# Designing a minibinder for an Emiliania huxleyi EF-hand protein

The target is an EF-hand domain-containing protein from Emiliania huxleyi, possibly a single domain of it.

Target sequence: MGCGSSNDAQGTFGEKKKAEDEMWGSIFDAADAASSGDGKLDCTEAKAKLGLTGADFDWLDVPNAVGDAKVSRIEFITGMKKTYDSRFYSPQELADISEEMMAKAQS

Starting minibinder, 90 residues: SIHTVDYGNVRVKIRRGEGNEIKVLILAVNKGKRSKAHAVLDLKSDDPGIASKLASAIALELRSIKISEKVIEEVIRRALEALRKALAEQ

The predicted pose of the binder on its target:
């Protein structure tokens, strides 16, 4: 619903926000499809499919809880936006990082 | 270039920004609590200077989730080294 459906000013911000969310969401979807396909990723799947380190995974808003900690699509997007902050990284750097992660998810 | 400090469950990223800017990203986890800060520091800062501002920003964020002073001190030491490298860039 909120994807690019507003006025021109919000459309410009909405387009960047939507594109960033879609970028990380697509990576999540690819990693999930290559593993359990249940709409969640655990730490092992994230490390294996995306090459994330333990420190990177800690930012996915998933507690290191016993047994069944998993990351939803929204939690993944939120965590990746914190780790790869668009105020710190350039758009090209983000595109390169995401392209590399997508390649890992699909390999 | 981006200079990264990883120590304990703390990551600090430092780079040159536009003009006289130094960009800093601080990420930390302690006992399930997370802290994140983005700061822009002015190369021309002189009261307090840029090194002091970086150290204060790190201490503020890490103390907010009760990271030990020993870890904070080491992160700051490493971050100041990264800052020196960033300042040496052209």
């Amino acid at each position: 619903m909120g994807c690019g459906s507003s006025n021109d000013a919000q459309g410009t911000f909405g387009e960047k926000k939507k594109a960033e969310d879609e970028m990380w969401g697509s990576i999540f979807d690819a990693a999930d499809a290559a593993s359990s396909g249940d709409g969640k990723l655990d730490c092992t799947e994230a490390k294996a499919k995306l090459g994330l380190t333990g420190a990177d995974f800690d930012w996915l808003d998933v507690p290191n809880a016993v047994g069944d900690a998993k990351v939803s699509r929204i939690e993944f997007i939120t965590g990746m936006k914190k780790t790869y902050d668009s105020r710190f990284y350039s758009p090209q750097e983000l595109a390169d990082i995401s392209e590399e992660m997508m390649a890992k998810a699909q390999s | 270039s981006i200079h990264t400090v990883d120590y304990g469950n703390v990551r600090v990223k430092i780079r040159r920004g536009e003009g006289n800017e130094i960009k800093v990203l601080i990420l930390a986890v302690n006992k399930g609590k997370r802290s994140k800060a983005h700061a822009v520091l002015d190369l021309k800062s002189d009261d307090p200077g840029i090194a002091s501002k970086l150290a204060s920003a790190i201490a503020l964020e890490l103390r907010s989730i009760k990271i030990s002073e020993k870890v904070i001190e080491e992160v700051i030491r490493r971050a100041l080294e990264a800052l020196r490298k960033a300042l040496a860039e052209q």

The target's site comprises D58, W59, K82, T83 and E93 in helices, and G54, A55, D56, V62, D85, R87, F88 and Y89 in loops. All structures and binding outcomes here are computed, not measured.

Each round makes replacements in the reference, the best binder so far, and is compared with it. Residues belong to the binder unless marked as the target's.

## Round 1

What do I2->V, I14->M and A28->E do?

Prediction: They are expected to hurt greatly, leaving no reliable complex. Loop residue I2 originally rests against target F88 and Y89, while I14 and A28 only graze the target. Shortening I2 or adding charge near target W59 could be responsible.

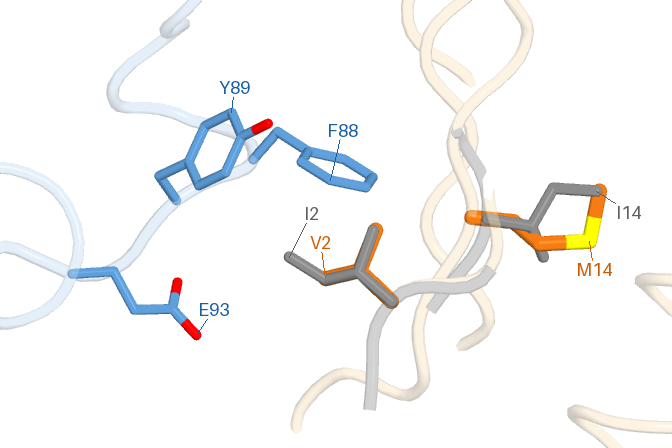
I2->V and I14->M overlaid on the reference pose near target F88, Y89 and E93, with old side chains gray, new ones orange and target residues blue. Each close-up shows one of several predicted models, with close polar atoms joined by dashes; a bond that most other predictions lack is treated as absent in the text.

## Round 2

How do K23->L and R34->V fare?

Prediction: Modelled affinity is far lower, and the binder's placement becomes uncertain. In the reference, K23 and R34 hydrogen-bond to the backbones of target R87 and D58, respectively. Hydrocarbon side chains cannot make these bonds, which may contribute.

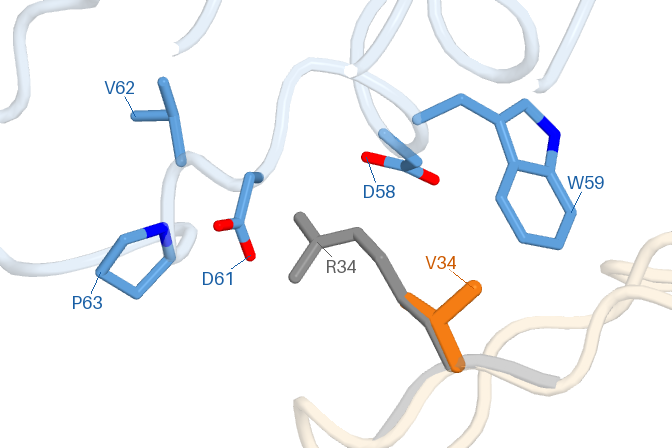
R34->V overlaid on the reference pose near target D58 and W59.

## Round 3

What follows from R15->Y, L25->M and A28->D?

Prediction: Binding is much less likely, by the model, which finds no convincing arrangement. R15, on strand 2, lies against target F88, bonds to its backbone and forms a salt bridge with target E93. Tyrosine lacks that charge, though disturbing L25's fit against target D85 and F88, or making position 28 acidic, may also matter.

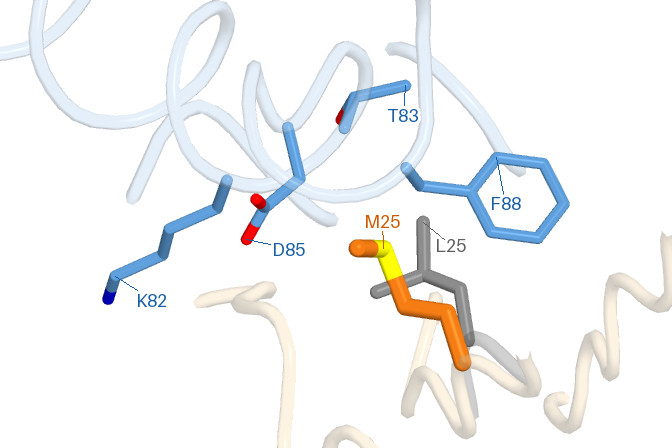
L25->M overlaid on the reference pose near target D85 and F88.

## Round 4

What happens with K13->R and R15->H?

Prediction: The pair is expected to diminish binding sharply, with no dependable pose. K13, on strand 2, normally touches target F88 and hydrogen-bonds to target Y89. Arginine keeps the charge but changes its geometry, while a short, mostly neutral histidine probably cannot reproduce R15's salt bridge.

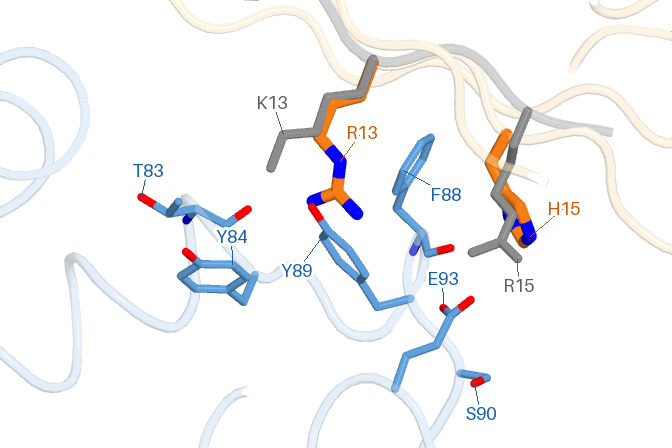
K13->R and R15->H overlaid on the reference pose near target F88, Y89 and E93.

## Round 5

Do N9->G, R34->P and A79->S help or hurt?

Prediction: They are expected to hurt badly, and the complex is unresolved. N9 only brushes target D58, and A79 has no stable target contact. Proline is a plausible cause, since it removes the arginine lying against target W59 and may distort strand 4.

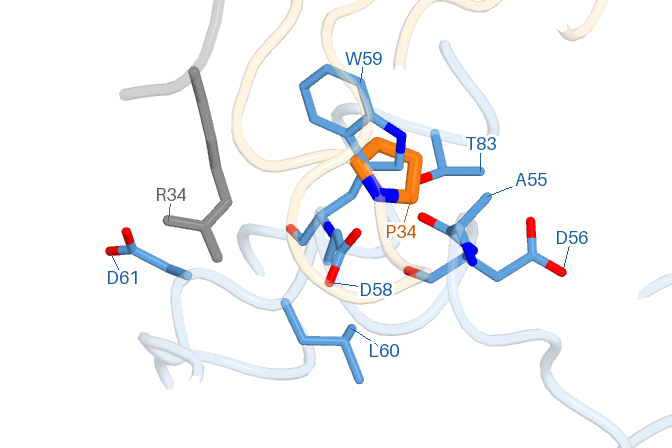
R34->P overlaid on the reference pose near target D58 and W59.

## Round 6

What comes of L27->Q and K36->F?

Prediction: Computed affinity is higher, and this becomes the reference. On strand 3, Q27 keeps leucine's contact with target W59 and adds a hydrogen bond to target T83. On strand 4, F36 gives up a salt bridge with target D85 but lies against target W59, K82 and D85. It also removes a positive charge beside target R87, possibly easing repulsion. Either replacement could supply the gain.

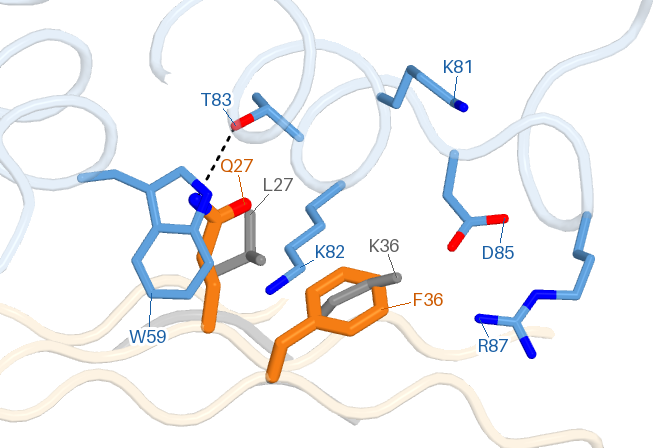
K36->F and L27->Q with target W59, K82, T83, D85 and R87.

## Round 7

How does the binder respond to I14->V and R15->W?

Prediction: It is far inferior by the score and cannot be placed reliably. I14 hardly reaches target F88, so the likelier cause is tryptophan, which is bulky and cannot pair with the charge of target E93.

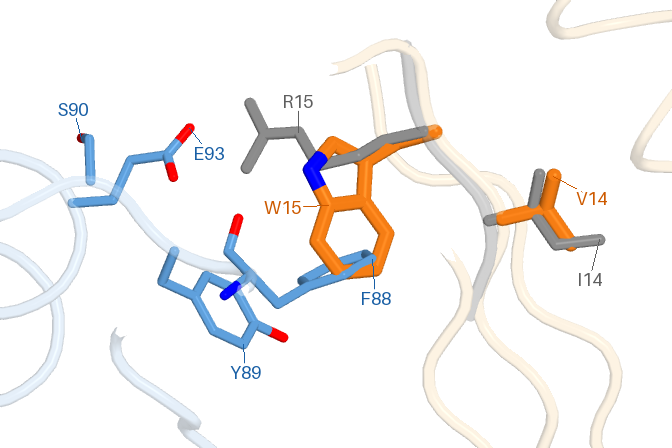
R15->W and I14->V overlaid on the reference pose near target F88 and E93.

## Round 8

What is the effect of Q27->L, S35->W and H38->Y?

Prediction: Modelled affinity is about the same, so the reference stays. H38 touches target R87; tyrosine also bonds to that residue's backbone and reaches target F88. Meanwhile L27 loses the hydrogen bond to target T83, and W35 merely skims target W59. Gains and losses may cancel.

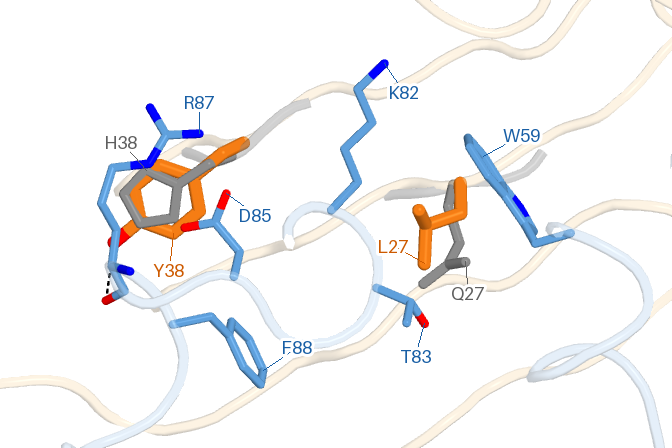
H38->Y and Q27->L with target W59, T83, R87 and F88.

## Round 9

Where do I2->L, R34->A and F36->N lead?

Prediction: They are expected to diminish binding. L2 keeps target F88 but loses target Y89. A34 touches only target V62, and N36 only target K82, bonding to its backbone. Both positions lose target W59, suggesting that the new bond does not repay the lost packing.

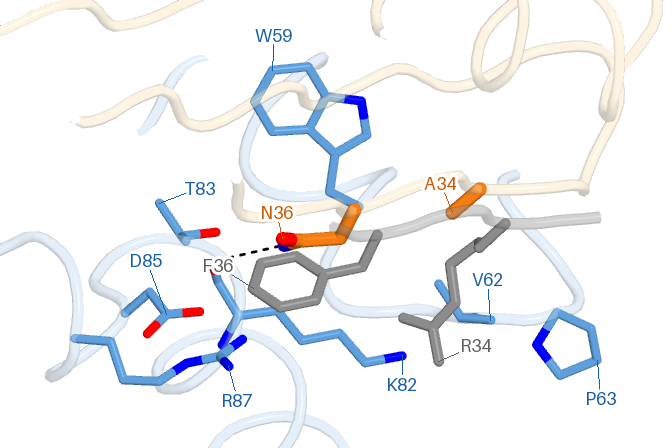
F36->N and R34->A with target W59, V62 and K82.

## Round 10

What about R15->D with H38->W?

Prediction: This variant is much less likely to bind, by the model, and has no trustworthy pose. Aspartate may repel target E93, which arginine attracts. Tryptophan might also fit poorly beside target R87.

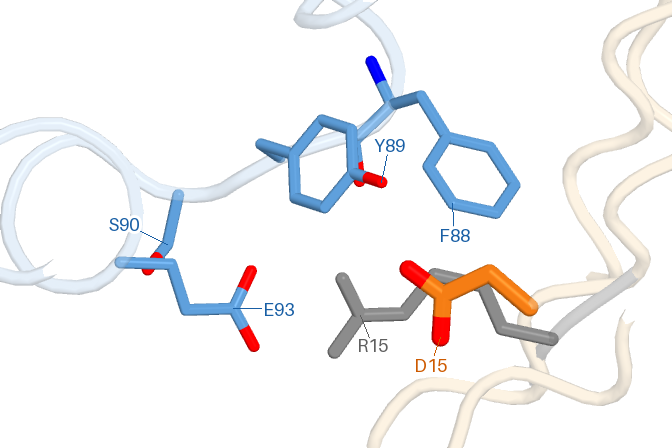
R15->D overlaid on the reference pose near target F88 and E93.

## Round 11

How do D6->E, S35->A and H38->F affect binding?

Prediction: They are expected to boost it, and all are carried forward. F38, on strand 4, retains histidine's contact with target R87 and extends to target F88. E6 has no steady partner and A35 just grazes target W59, so the added aromatic packing is a plausible explanation, though it is not tested alone.

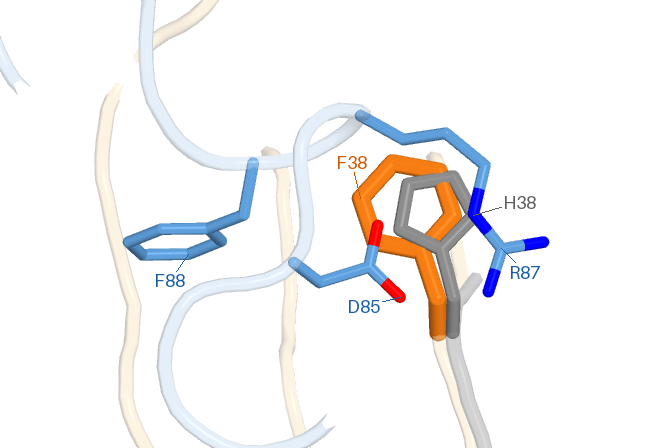
H38->F with target D85, R87 and F88.

## Round 12

What results from I2->V, I14->V and F36->E?

Prediction: Computed affinity is much lower. V2 loses target Y89, while position 14 remains marginal. E36 trades packing against target K82 and D85 for a salt bridge with that lysine. Q27's hydrogen bond moves from target T83 to the backbone of target K82, and R34 pairs with target D61. The new salt bridges apparently cannot offset the losses.

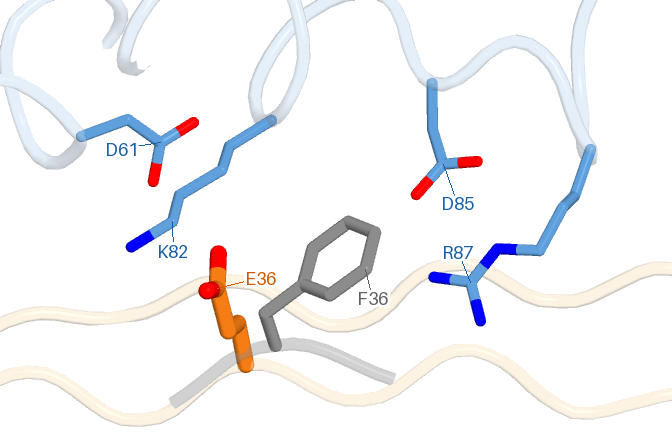
F36->E with target D61, K82 and D85.

## Round 13

How does a design with N9->G, R11->V and K66->N compare?

Prediction: It is superior by the score and becomes the reference. On strand 2, V11 exchanges a salt bridge with target D56 for nonpolar contact with target A55. Loop positions 9 and 66 still make little or no contact. V29 gains target D58, but Q27 loses target W59, F36 loses target D85, and K13 loses a bond to the backbone of target T83. These mixed changes do not clearly explain the gain.

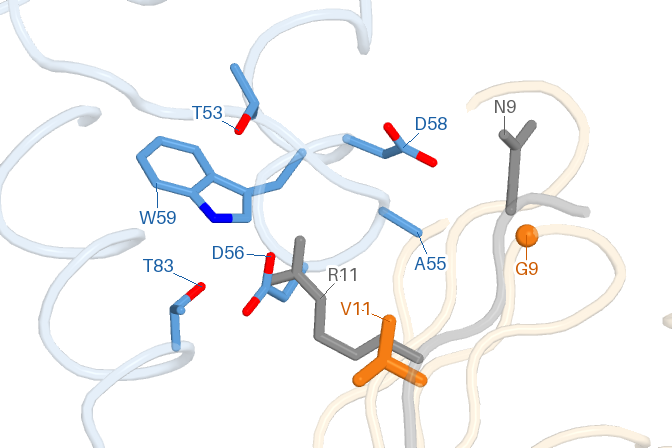
R11->V and N9->G with target A55, D56 and D58.

## Round 14

What do I2->V, V24->R and R34->Y bring?

Prediction: They are expected to hurt severely, with no credible complex to inspect. R34 lies along target W59 and V62 in the reference, where a rigid ring may fit poorly. V24 scarcely meets the target, so arginine there might instead disturb the binder's fold. Shortening I2 could add to the cost.

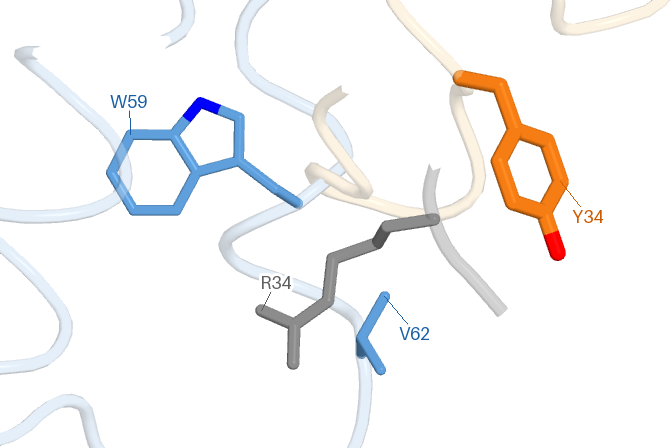
R34->Y overlaid on the reference pose near target W59 and V62.

## Round 15

Is binding affected by K13->Q, L25->A and F36->L?

Prediction: Modelled affinity is far lower. Q13 preserves the hydrogen bond to target Y89 but lacks the salt bridge that K13 now makes with target D56. A25 loses target D85, L36 loses target W59, and R34 sits near the like charge of target K82. Poorer charge pairing and thinner packing may both contribute.

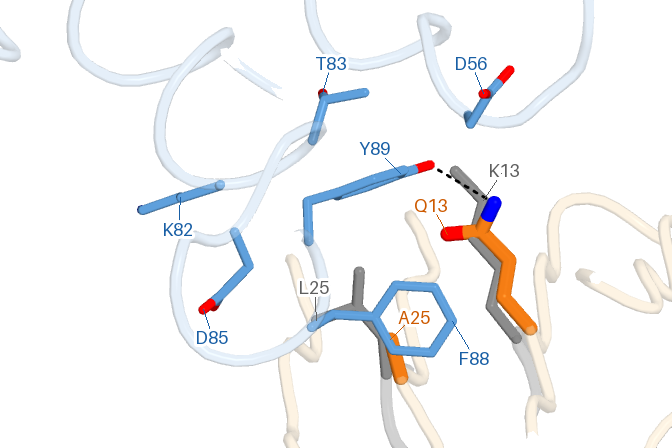
K13->Q and L25->A with target D56, D85, F88 and Y89.

## Round 16

How do R15->I and Q27->Y perform together?

Prediction: They are far inferior by the score, and the binding geometry is uncertain. Isoleucine cannot supply R15's polar bonds. Tyrosine may be too large where Q27 hydrogen-bonds to target T83 and the backbone of target D56.

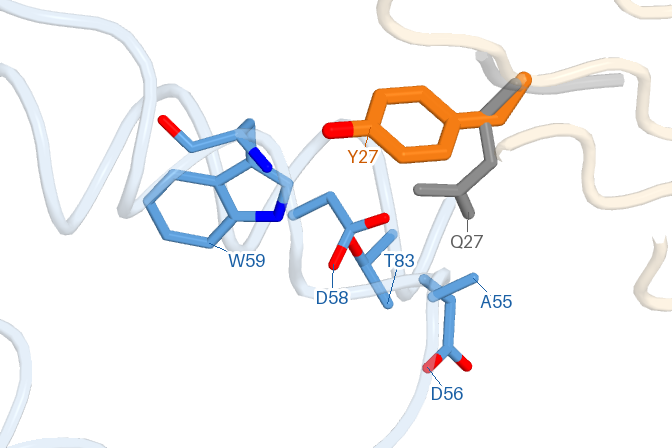
Q27->Y overlaid on the reference pose near target D56 and T83.

## Round 17

What changes with E6->P, K23->I and V24->I?

Prediction: Binding is less likely, by the model. I23 still touches target F88 but loses lysine's bond to the backbone of target R87, while I24 stays peripheral. Proline removes the contact E6 now has with target A55 and may distort strand 1. V11 also loses target A55, and V29 loses target D58.

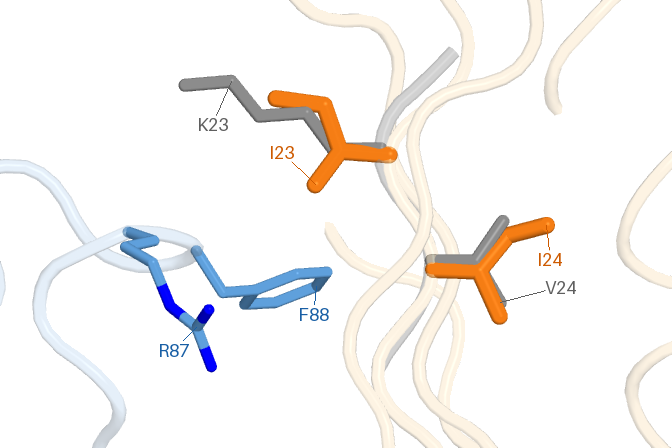
K23->I and V24->I with target R87 and F88.

## Round 18

What is the outcome of E6->F and L25->G?

Prediction: Computed affinity is essentially unchanged, and the reference stays. Glycine gives up nearly all of leucine's packing against target D85 and F88. F6 reaches target D56 as well as target A55, while K13 and R34 gain bonds to the backbones of target T83 and V62, respectively. These additions may compensate.

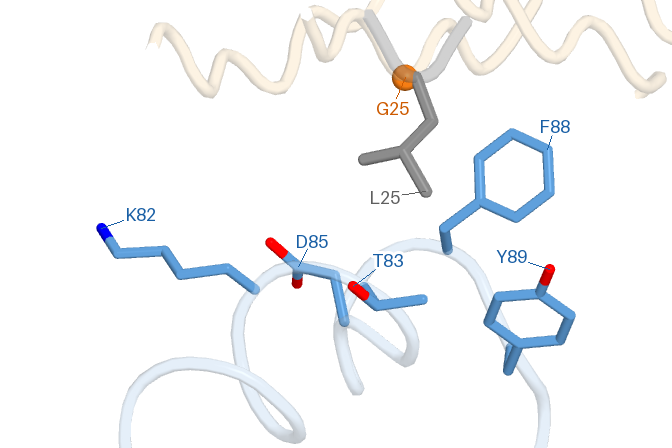
L25->G with target D85 and F88.

## Which design is best overall?

The design from round 13 is best, and far superior to the start by the score, with a confidently predicted interface. It carries D6->E, N9->G, R11->V, L27->Q, S35->A, K36->F, H38->F and K66->N.

Final sequence: SIHTVEYGGVVVKIRRGEGNEIKVLIQAVNKGKRAFAFAVLDLKSDDPGIASKLASAIALELRSINISEKVIEEVIRRALEALRKALAEQ

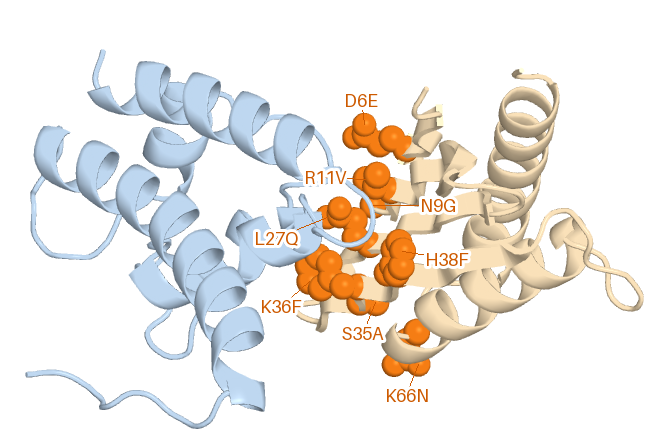
The final complex, with the target pale blue, the binder pale orange and side chains that differ from the start as orange spheres.

## What does this target want from a binder?

The predictions favor surrounding target F88 with I2, K13, R15, K23, L25 and F38. The long, positive side chains combine packing with polar bonds: K13 to target D56 and Y89, R15 to target E93, and K23 to the backbone of target R87. Around target W59, they favor nonpolar V29, a long arginine at 34 and an aromatic ring at 36. Glutamine at 27 offers hydrogen bonds, and a small nonpolar side chain at 11 suits target A55.

The predictions argue against replacing R15, as every variant doing so lacks a reliable pose. Variants that replace I2 or R34, or put asparagine, glutamate or leucine in place of F36, also fare worse, whereas L25 appears dispensable in at least one combination. Because replacements always come in groups, these preferences are inferences. Overall, the models favor keeping the packing around the target's aromatic residues over trading it for extra salt bridges.